Fitting a nanobody to an EthD domain-containing protein

This site poses a problem of mixed chemistry. Nonpolar side chains on the target's helices and strands lie close to lysines and acidic residues, so a binder has to cover greasy surface while accommodating charges of both signs. The target is an EthD domain-containing protein from Dothideomycetidae, and the sequence may represent just one domain.

Target sequence: MAGLTVLYHKGTTLDMDHYLKVHIPLVEKLWGPYGMESAKVYKMDDDAAFCAQATLTWGSLDQIKKALAAPATKEIQDDVKKFADKEPIFIFGETLVSTGQEGAKSKI

Starting nanobody: EVQLVESGGGLVQAGGSLRLFCAASGFISSSIFSAWLRQAPGKRREWVALIWDDGAIFYADSVKDRFTISRDNAKNTVSLQMNSLKPEDTAIYFCARMLSYWRTLWGQGTQVTVSS

Computed backbone of the complex, before any changes:
């Protein structure tokens, strides 16, 4: 397993409606075939160094690398510019450990 | 504005070889990956070879063991050696370089035609 994290700089103007209702479904559609499994989007505290974060879970690091090179990724890149006014940072890495209740449903 | 320019395309007989080159028109301080992609008539553009800044290299199954991607950092060029070419390799070949999360540079493409 591997993860891709996208971080939006403090002070970025984000259209959260577009981000959540348009961009995330687009990402799932275009990167799902490359092994993207899930996405979480976080709103950060006003005092944090970043104002929002997305965490995308993947089957492997190689899948992330291949997905970023896919022609469809240009469409994702162009869509980011529709809801964010500053370029986000991204980082990715291999999952070293994963814990939690994978076999249990969320109770919350 | 930095632009990518492909060269080395052309007409070749099946079984032949071609070497494609991708040059940048200006300075690029770094890139996350460089790639070769191709688009055959009536098909979607698909990647065929990737070289990442950490040195990882990937090939599409259809070109594995026939194509070799390489990078010359001194000349700021990326090349694609294509051996044992087949008619199915006929396509427009594009180079690309990812600079950041929202910015990838693309070349205009070079035609490769493999005659049977």
């Amino acid at each position: 397993m591997a993860g891709l994290t996208v971080l939006y700089h403090k002070g970025t103007t984000l259209d959260m409606d577009h981000y959540l209702k348009v961009h995330i479904p687009l990402v799932e559609k275009l990167w799902g075939p490359y092994g993207m499994e899930s996405a979480k989007v976080y709103k950060m505290d006003d005092d944090a160094a970043f104002c929002a974060q997305a965490t995308l879970t993947w089957g492997s690091l190689d899948q992330i690398k291949k997905a970023l090179a896919a022609p469809a990724t240009k469409e994702i890149q162009d869509d980011v510019k529709k809801f964010a006014d500053k370029e986000p940072i991204f980082i990715f890495g291999e999952t070293l450990v994963s814990t939690g209740q994978e076999g249990a449903k969320s109770k919350i | 504005e930095v632009q990518l320019v492909e060269s080395g395309g052309g007409l070749v007989q099946a079984g032949g070889s071609l070497r494609l080159f991708c040059a940048a028109s200006g300075f690029i301080s770094s890139s996350i990956f460089s790639a070769w992609l191709r688009q055959a008539p009536g098909k979607r553009r698909e990647w065929v070879a990737l070289i990442w800044d950490d040195g990882a290299i990937f090939y599409a199954d259809s070109v594995k063991d026939r194509f070799t991607i390489s990078r010359d950092n001194a000349k700021n060029t990326v090349s694609l050696q294509m051996n044992s070419l087949k008619p199915e390799d006929t396509a427009i070949y594009f180079c690309a370089r990812m600079l950041s999360y929202w910015r990838t540079l693309w070349g205009q493409g070079t035609q490769v035609t493999v005659s049977s």

Every structure and outcome here is a model's prediction, and none comes from a laboratory measurement. Residues are numbered sequentially along each chain, without an antibody numbering scheme. Each round mutates the running best, initially the starting nanobody, and is compared with it.

Q: What does Y101R, in the binder's CDR3, do in round 1?

A: Computed binding goes down sharply. The tyrosine lies against the target's V6, W31, V80, P88 and F90 and makes a backbone hydrogen bond to Q77. Arginine trades these for a salt bridge with target E87, while binder S100 loses its hydrogen bond to that glutamate. An exposed charge pair seems a poor substitute for a ring in a nonpolar pocket.

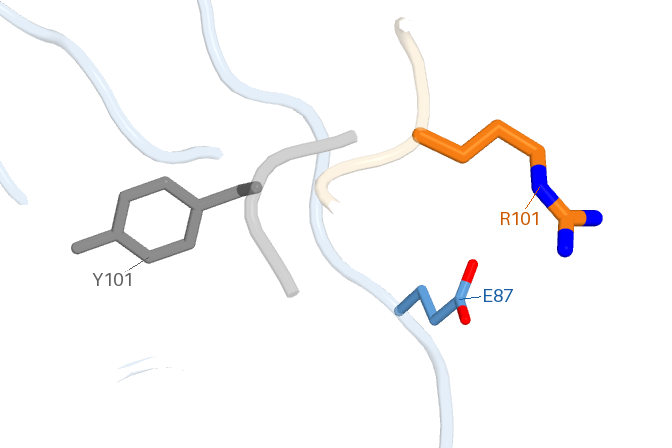
Y101R near target E87, with the old binder laid onto the new pose; close-ups show the old side chain in gray, the new in orange and target residues in blue. The close-ups each come from a single predicted structure, whose polar contacts are dashed; the text follows the consensus of the predictions, so the two can differ.

Q: Round 2 combines L50V in CDR2 with W102D in CDR3. What follows?

A: Computed binding stays about level, and neither mutation is kept. Valine retains the leucine's contact with target A69 but loses K66. The tryptophan touches target K81, K86, E87 and P88, whereas aspartate meets V80, E87 and P88 and forms a backbone hydrogen bond to K81. It also puts a negative charge near E87, so gains and losses may cancel.

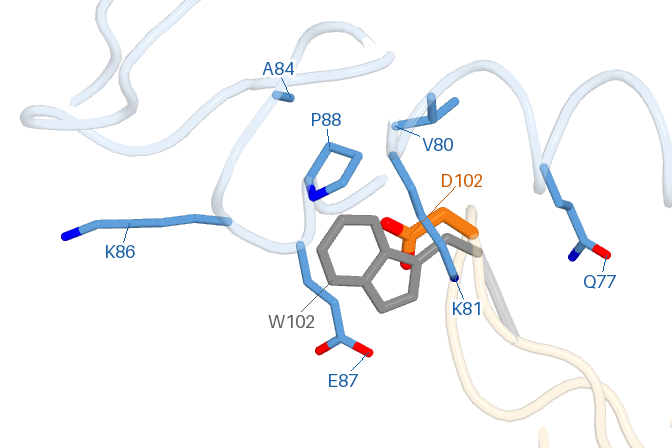
W102D among target V80, K81, E87 and P88.

Q: How does W52F, in CDR2, fare in round 3?

A: It is predicted to weaken binding greatly. Tryptophan spans the target's K65, L68 and F92, but phenylalanine reaches only K65. Other contacts shift too: binder I32 picks up F92, while binder W47 and L50 lose target K66. In this setting, the smaller ring may leave the interface less well filled.

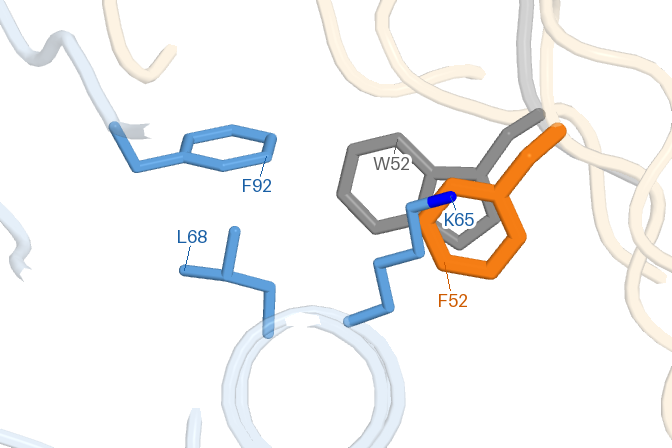
W52F beside target K65, L68 and F92.

Q: What comes of Y101L/W102D in round 4?

A: The modelled interface deteriorates badly, and the binder cannot be placed reliably. Because W102D is tolerated in round 2's pair, suspicion falls on Y101L. Leucine is nonpolar, but may lack the reach and flat face to fill the pocket by target V6 and F90.

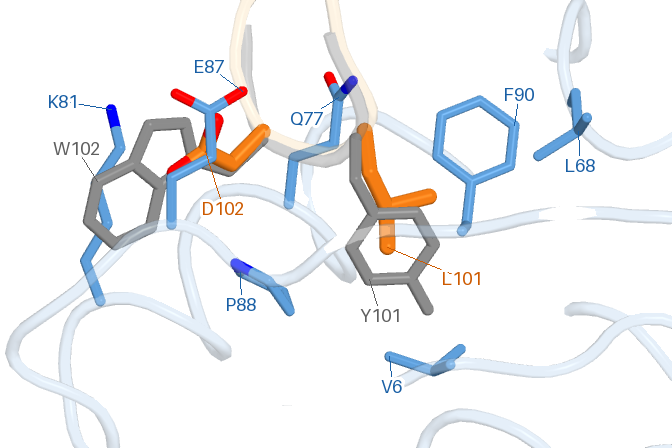
Y101L/W102D with target V6, E87, P88 and F90.

Q: Round 5 tries W102V. What happens?

A: Computed binding goes up, and this becomes the running best. Valine gives up the tryptophan's contacts with target K81 and K86, keeps E87 and P88, and adds V80. A compact, uncharged side chain seems to suit this spot, avoiding the repulsion that aspartate risks near E87.

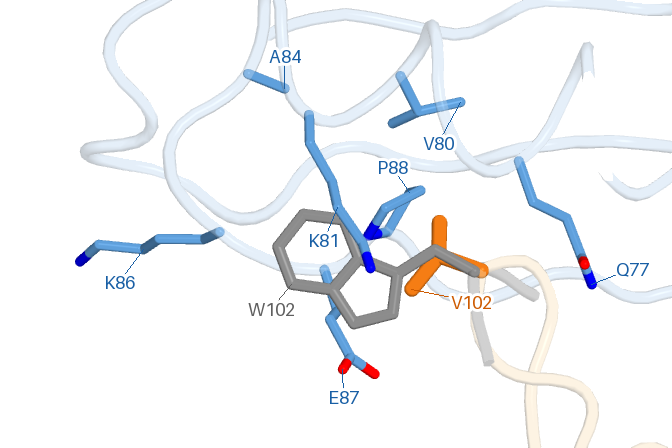
W102V among target V80, K81, K86, E87 and P88.

Q: In round 6, what is the effect of L50F/R103H, in CDR2 and CDR3?

A: The pair is predicted to diminish binding severely. Phenylalanine keeps target A69 but loses K66, and histidine, like the arginine before it, only grazes target Q77. These modest contact changes do not explain so large a drop, and the two mutations cannot be separated here.

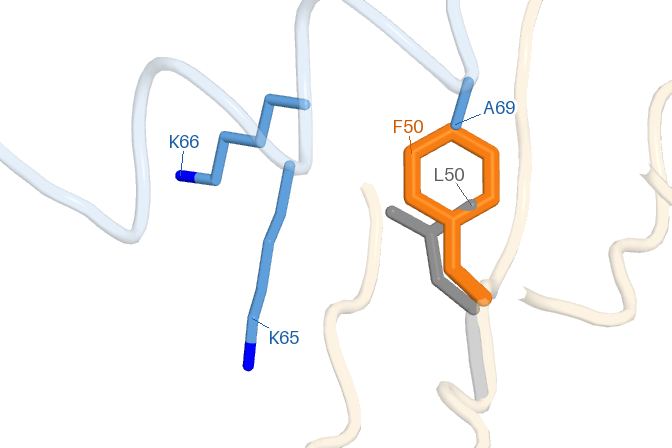
L50F beside target K65, K66 and A69.

Q: What does W52K bring in round 7?

A: Computed binding falls steeply, with no dependable arrangement of the complex. Lysine removes the ring that covers target K65, L68 and F92, and would probably bring its own positive charge close to K65.

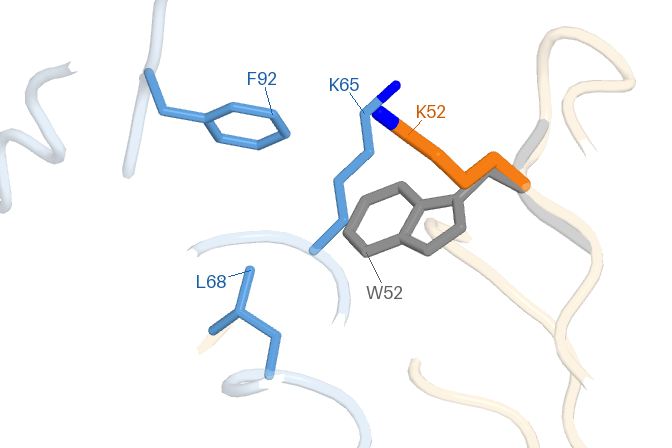
W52K laid onto the earlier design's pose, near target K65, L68 and F92.

Q: And L50R/W52E, both in CDR2, in round 8?

A: These are predicted to weaken binding drastically, and the binder's position becomes uncertain. Glutamate could in principle pair with target K65, but arginine would lie near K66, and both replace nonpolar side chains that cover L68, A69 and F92. Either or both may be responsible.

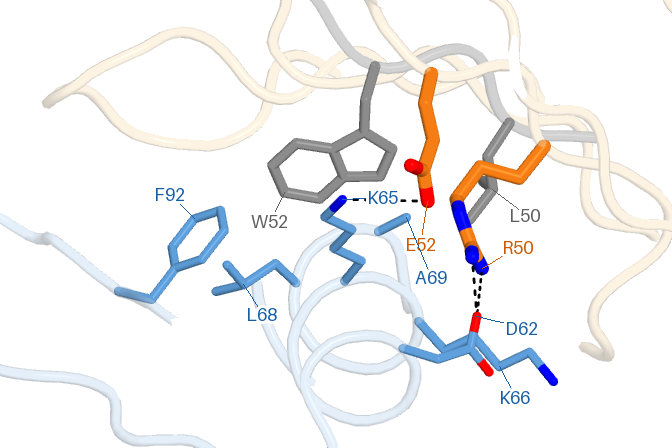
L50R/W52E with target K65, K66, L68, A69 and F92.

Q: Round 9 makes S100A in CDR3. With what result?

A: The modelled interface deteriorates sharply, leaving no trustworthy pose. Serine hydrogen-bonds to target E87, and alanine lacks the hydroxyl to do so. That bond plausibly helps hold the loop in place around binder Y101.

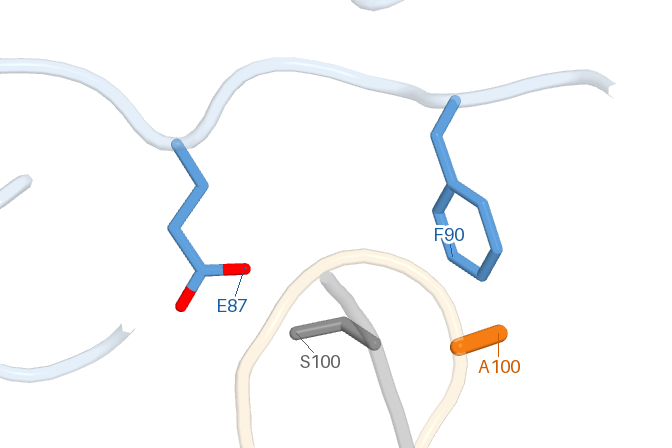
S100A laid onto the earlier design's pose, near target E87 and F90.

Q: How does T104D, also in CDR3, do in round 10?

A: Computed binding goes down. Aspartate preserves the threonine's hydrogen bond to target Q77, and binder R103 gains contact with target E87, so the contacts do not account for the loss. One possibility is the cost of partly shielding a charge from water.

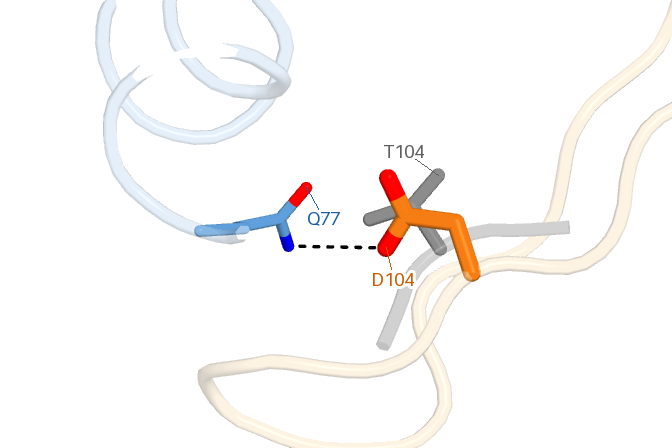
T104D beside target Q77.

Q: What happens with L50Y in round 11?

A: It is predicted to diminish binding greatly, although tyrosine touches the same target K66 and A69 as leucine does. The contacts offer no explanation, but the poor showing of the pair containing L50F also fits the idea that a ring is too bulky here.

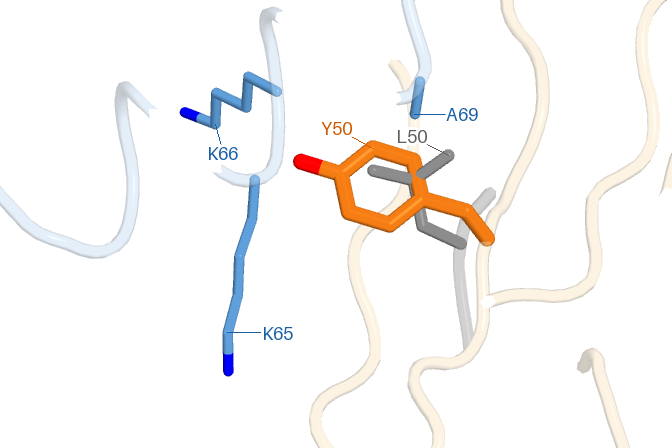
L50Y beside target K65, K66 and A69.

Q: Round 12 introduces A56D/F58Y in CDR2. What is the outcome?

A: The pair is predicted to strengthen binding and joins W102V in the running best. Alanine only brushes target K65, whereas aspartate forms a salt bridge with it, as binder D54 already does. Tyrosine keeps the phenylalanine's contacts with target D62, K65 and K66 and adds a hydrogen bond to D62. Both suit this charged helix, though neither is tested alone.

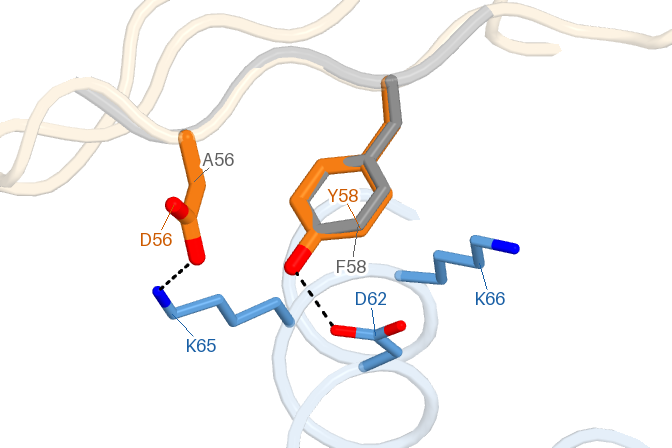
A56D/F58Y with target D62, K65 and K66.

Q: What do S34M in CDR1 and W52F do together in round 13?

A: The modelled interface improves, and both are carried forward. Neither serine nor methionine at 34 makes lasting contact with the target, and phenylalanine again keeps K65 while losing L68 and F92. Elsewhere, binder I32 gains target F92, Y101 gains contact with V80, and R103 forms a salt bridge with E87, while binder L50 loses K66.

Compare round 3, where W52F alone lowers computed binding sharply. Methionine may support the loops from within, but the binder now also carries W102V and A56D/F58Y, so the reversal cannot be credited to S34M alone.

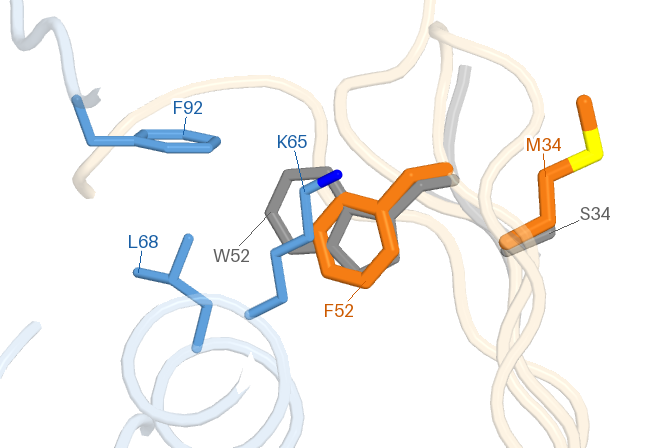
S34M/W52F with target K65, L68 and F92.

Q: How does L50F/D56G fare in round 14?

A: Computed binding goes down. Phenylalanine at 50 extends the leucine's A69 contact to target K65 and K66, and binder F52 reaches L68 and F92. However, glycine gives up the salt bridge with K65, and binder I32, W47 and Y58 lose target F92, A69 and K66, respectively. The missing charge, the added bulk or both could outweigh the gains.

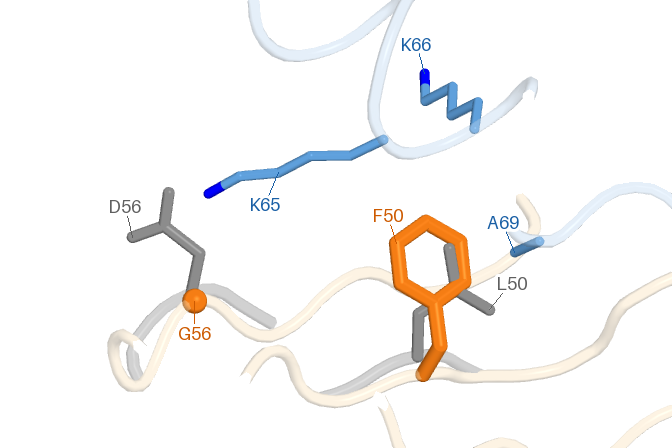
L50F/D56G beside target K65, K66 and A69.

Q: Round 15 places Y101S/R103S in CDR3. What follows?

A: This is predicted to weaken binding severely, and no convincing pose emerges. The serines remove both the ring in the target's nonpolar pocket and the salt bridge with E87. Their shares are unknown, but the result agrees with the other replacements of binder Y101.

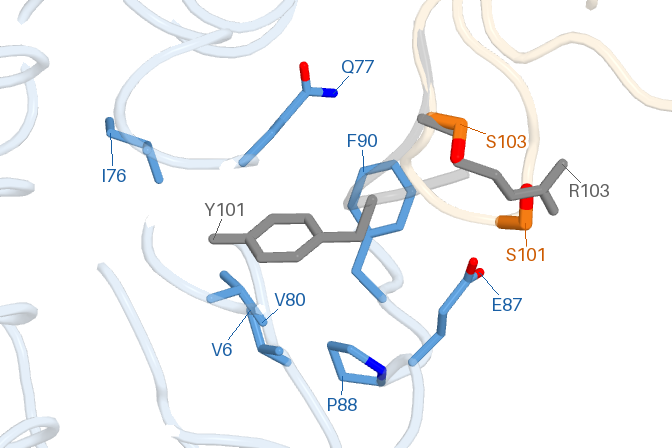
Y101S/R103S laid onto the earlier design's pose, near target V6, V80, E87 and F90.

Q: What does I32V/F52D, in CDR1 and CDR2, do in round 16?

A: The modelled interface deteriorates heavily, and the binder's placement is again unreliable. Valine shortens the side chain covering target F90 and F92, while aspartate replaces the ring against K65. Either could matter, though every variant with a charge at binder position 52 has lost much of its computed binding.

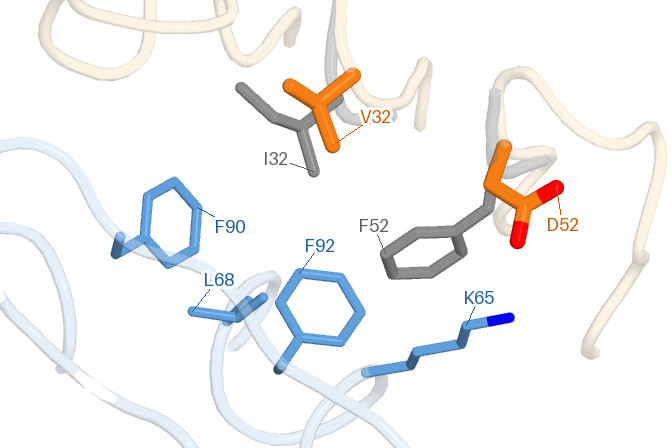
I32V/F52D laid onto the earlier design's pose, near target K65, L68, F90 and F92.

The overall best is the round 13 design, carrying S34M/W52F/A56D/F58Y/W102V. Its computed binding is far above that of the start, and its interface is predicted with confidence.

Final nanobody: EVQLVESGGGLVQAGGSLRLFCAASGFISSSIFMAWLRQAPGKRREWVALIFDDGDIYYADSVKDRFTISRDNAKNTVSLQMNSLKPEDTAIYFCARMLSYVRTLWGQGTQVTVSS

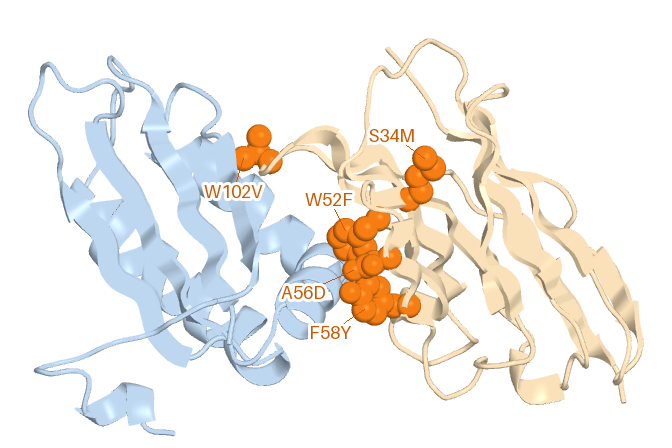
The final complex, with the target pale blue, the binder pale orange and side chains that differ from the start as orange spheres.

For this target, the predictions favor nonpolar cover bordered by well-matched polar groups. In CDR3, they favor tyrosine at 101 in the pocket of target V6, W31, V80, P88 and F90, with a compact valine at 102 and threonine at 104 facing Q77. Target E87 is met by the binder's S100 hydroxyl and R103 charge.

In CDR2, the favored arrangement has leucine at 50, an aromatic ring at 52 whose preferred size depends on the rest of the binder, aspartates at 54 and 56 for target K65, and tyrosine at 58 for D62. Binder I32, F33 and M98 cover nonpolar target surface at L68, A69, F90 and F92, and framework L37, R45 and W47 rest against K66, A69 and P71, though most of these go untested. The predictions argue against replacing binder Y101, removing the S100 hydroxyl, putting a ring at 50, or placing a charge at 52 or an aspartate at 104.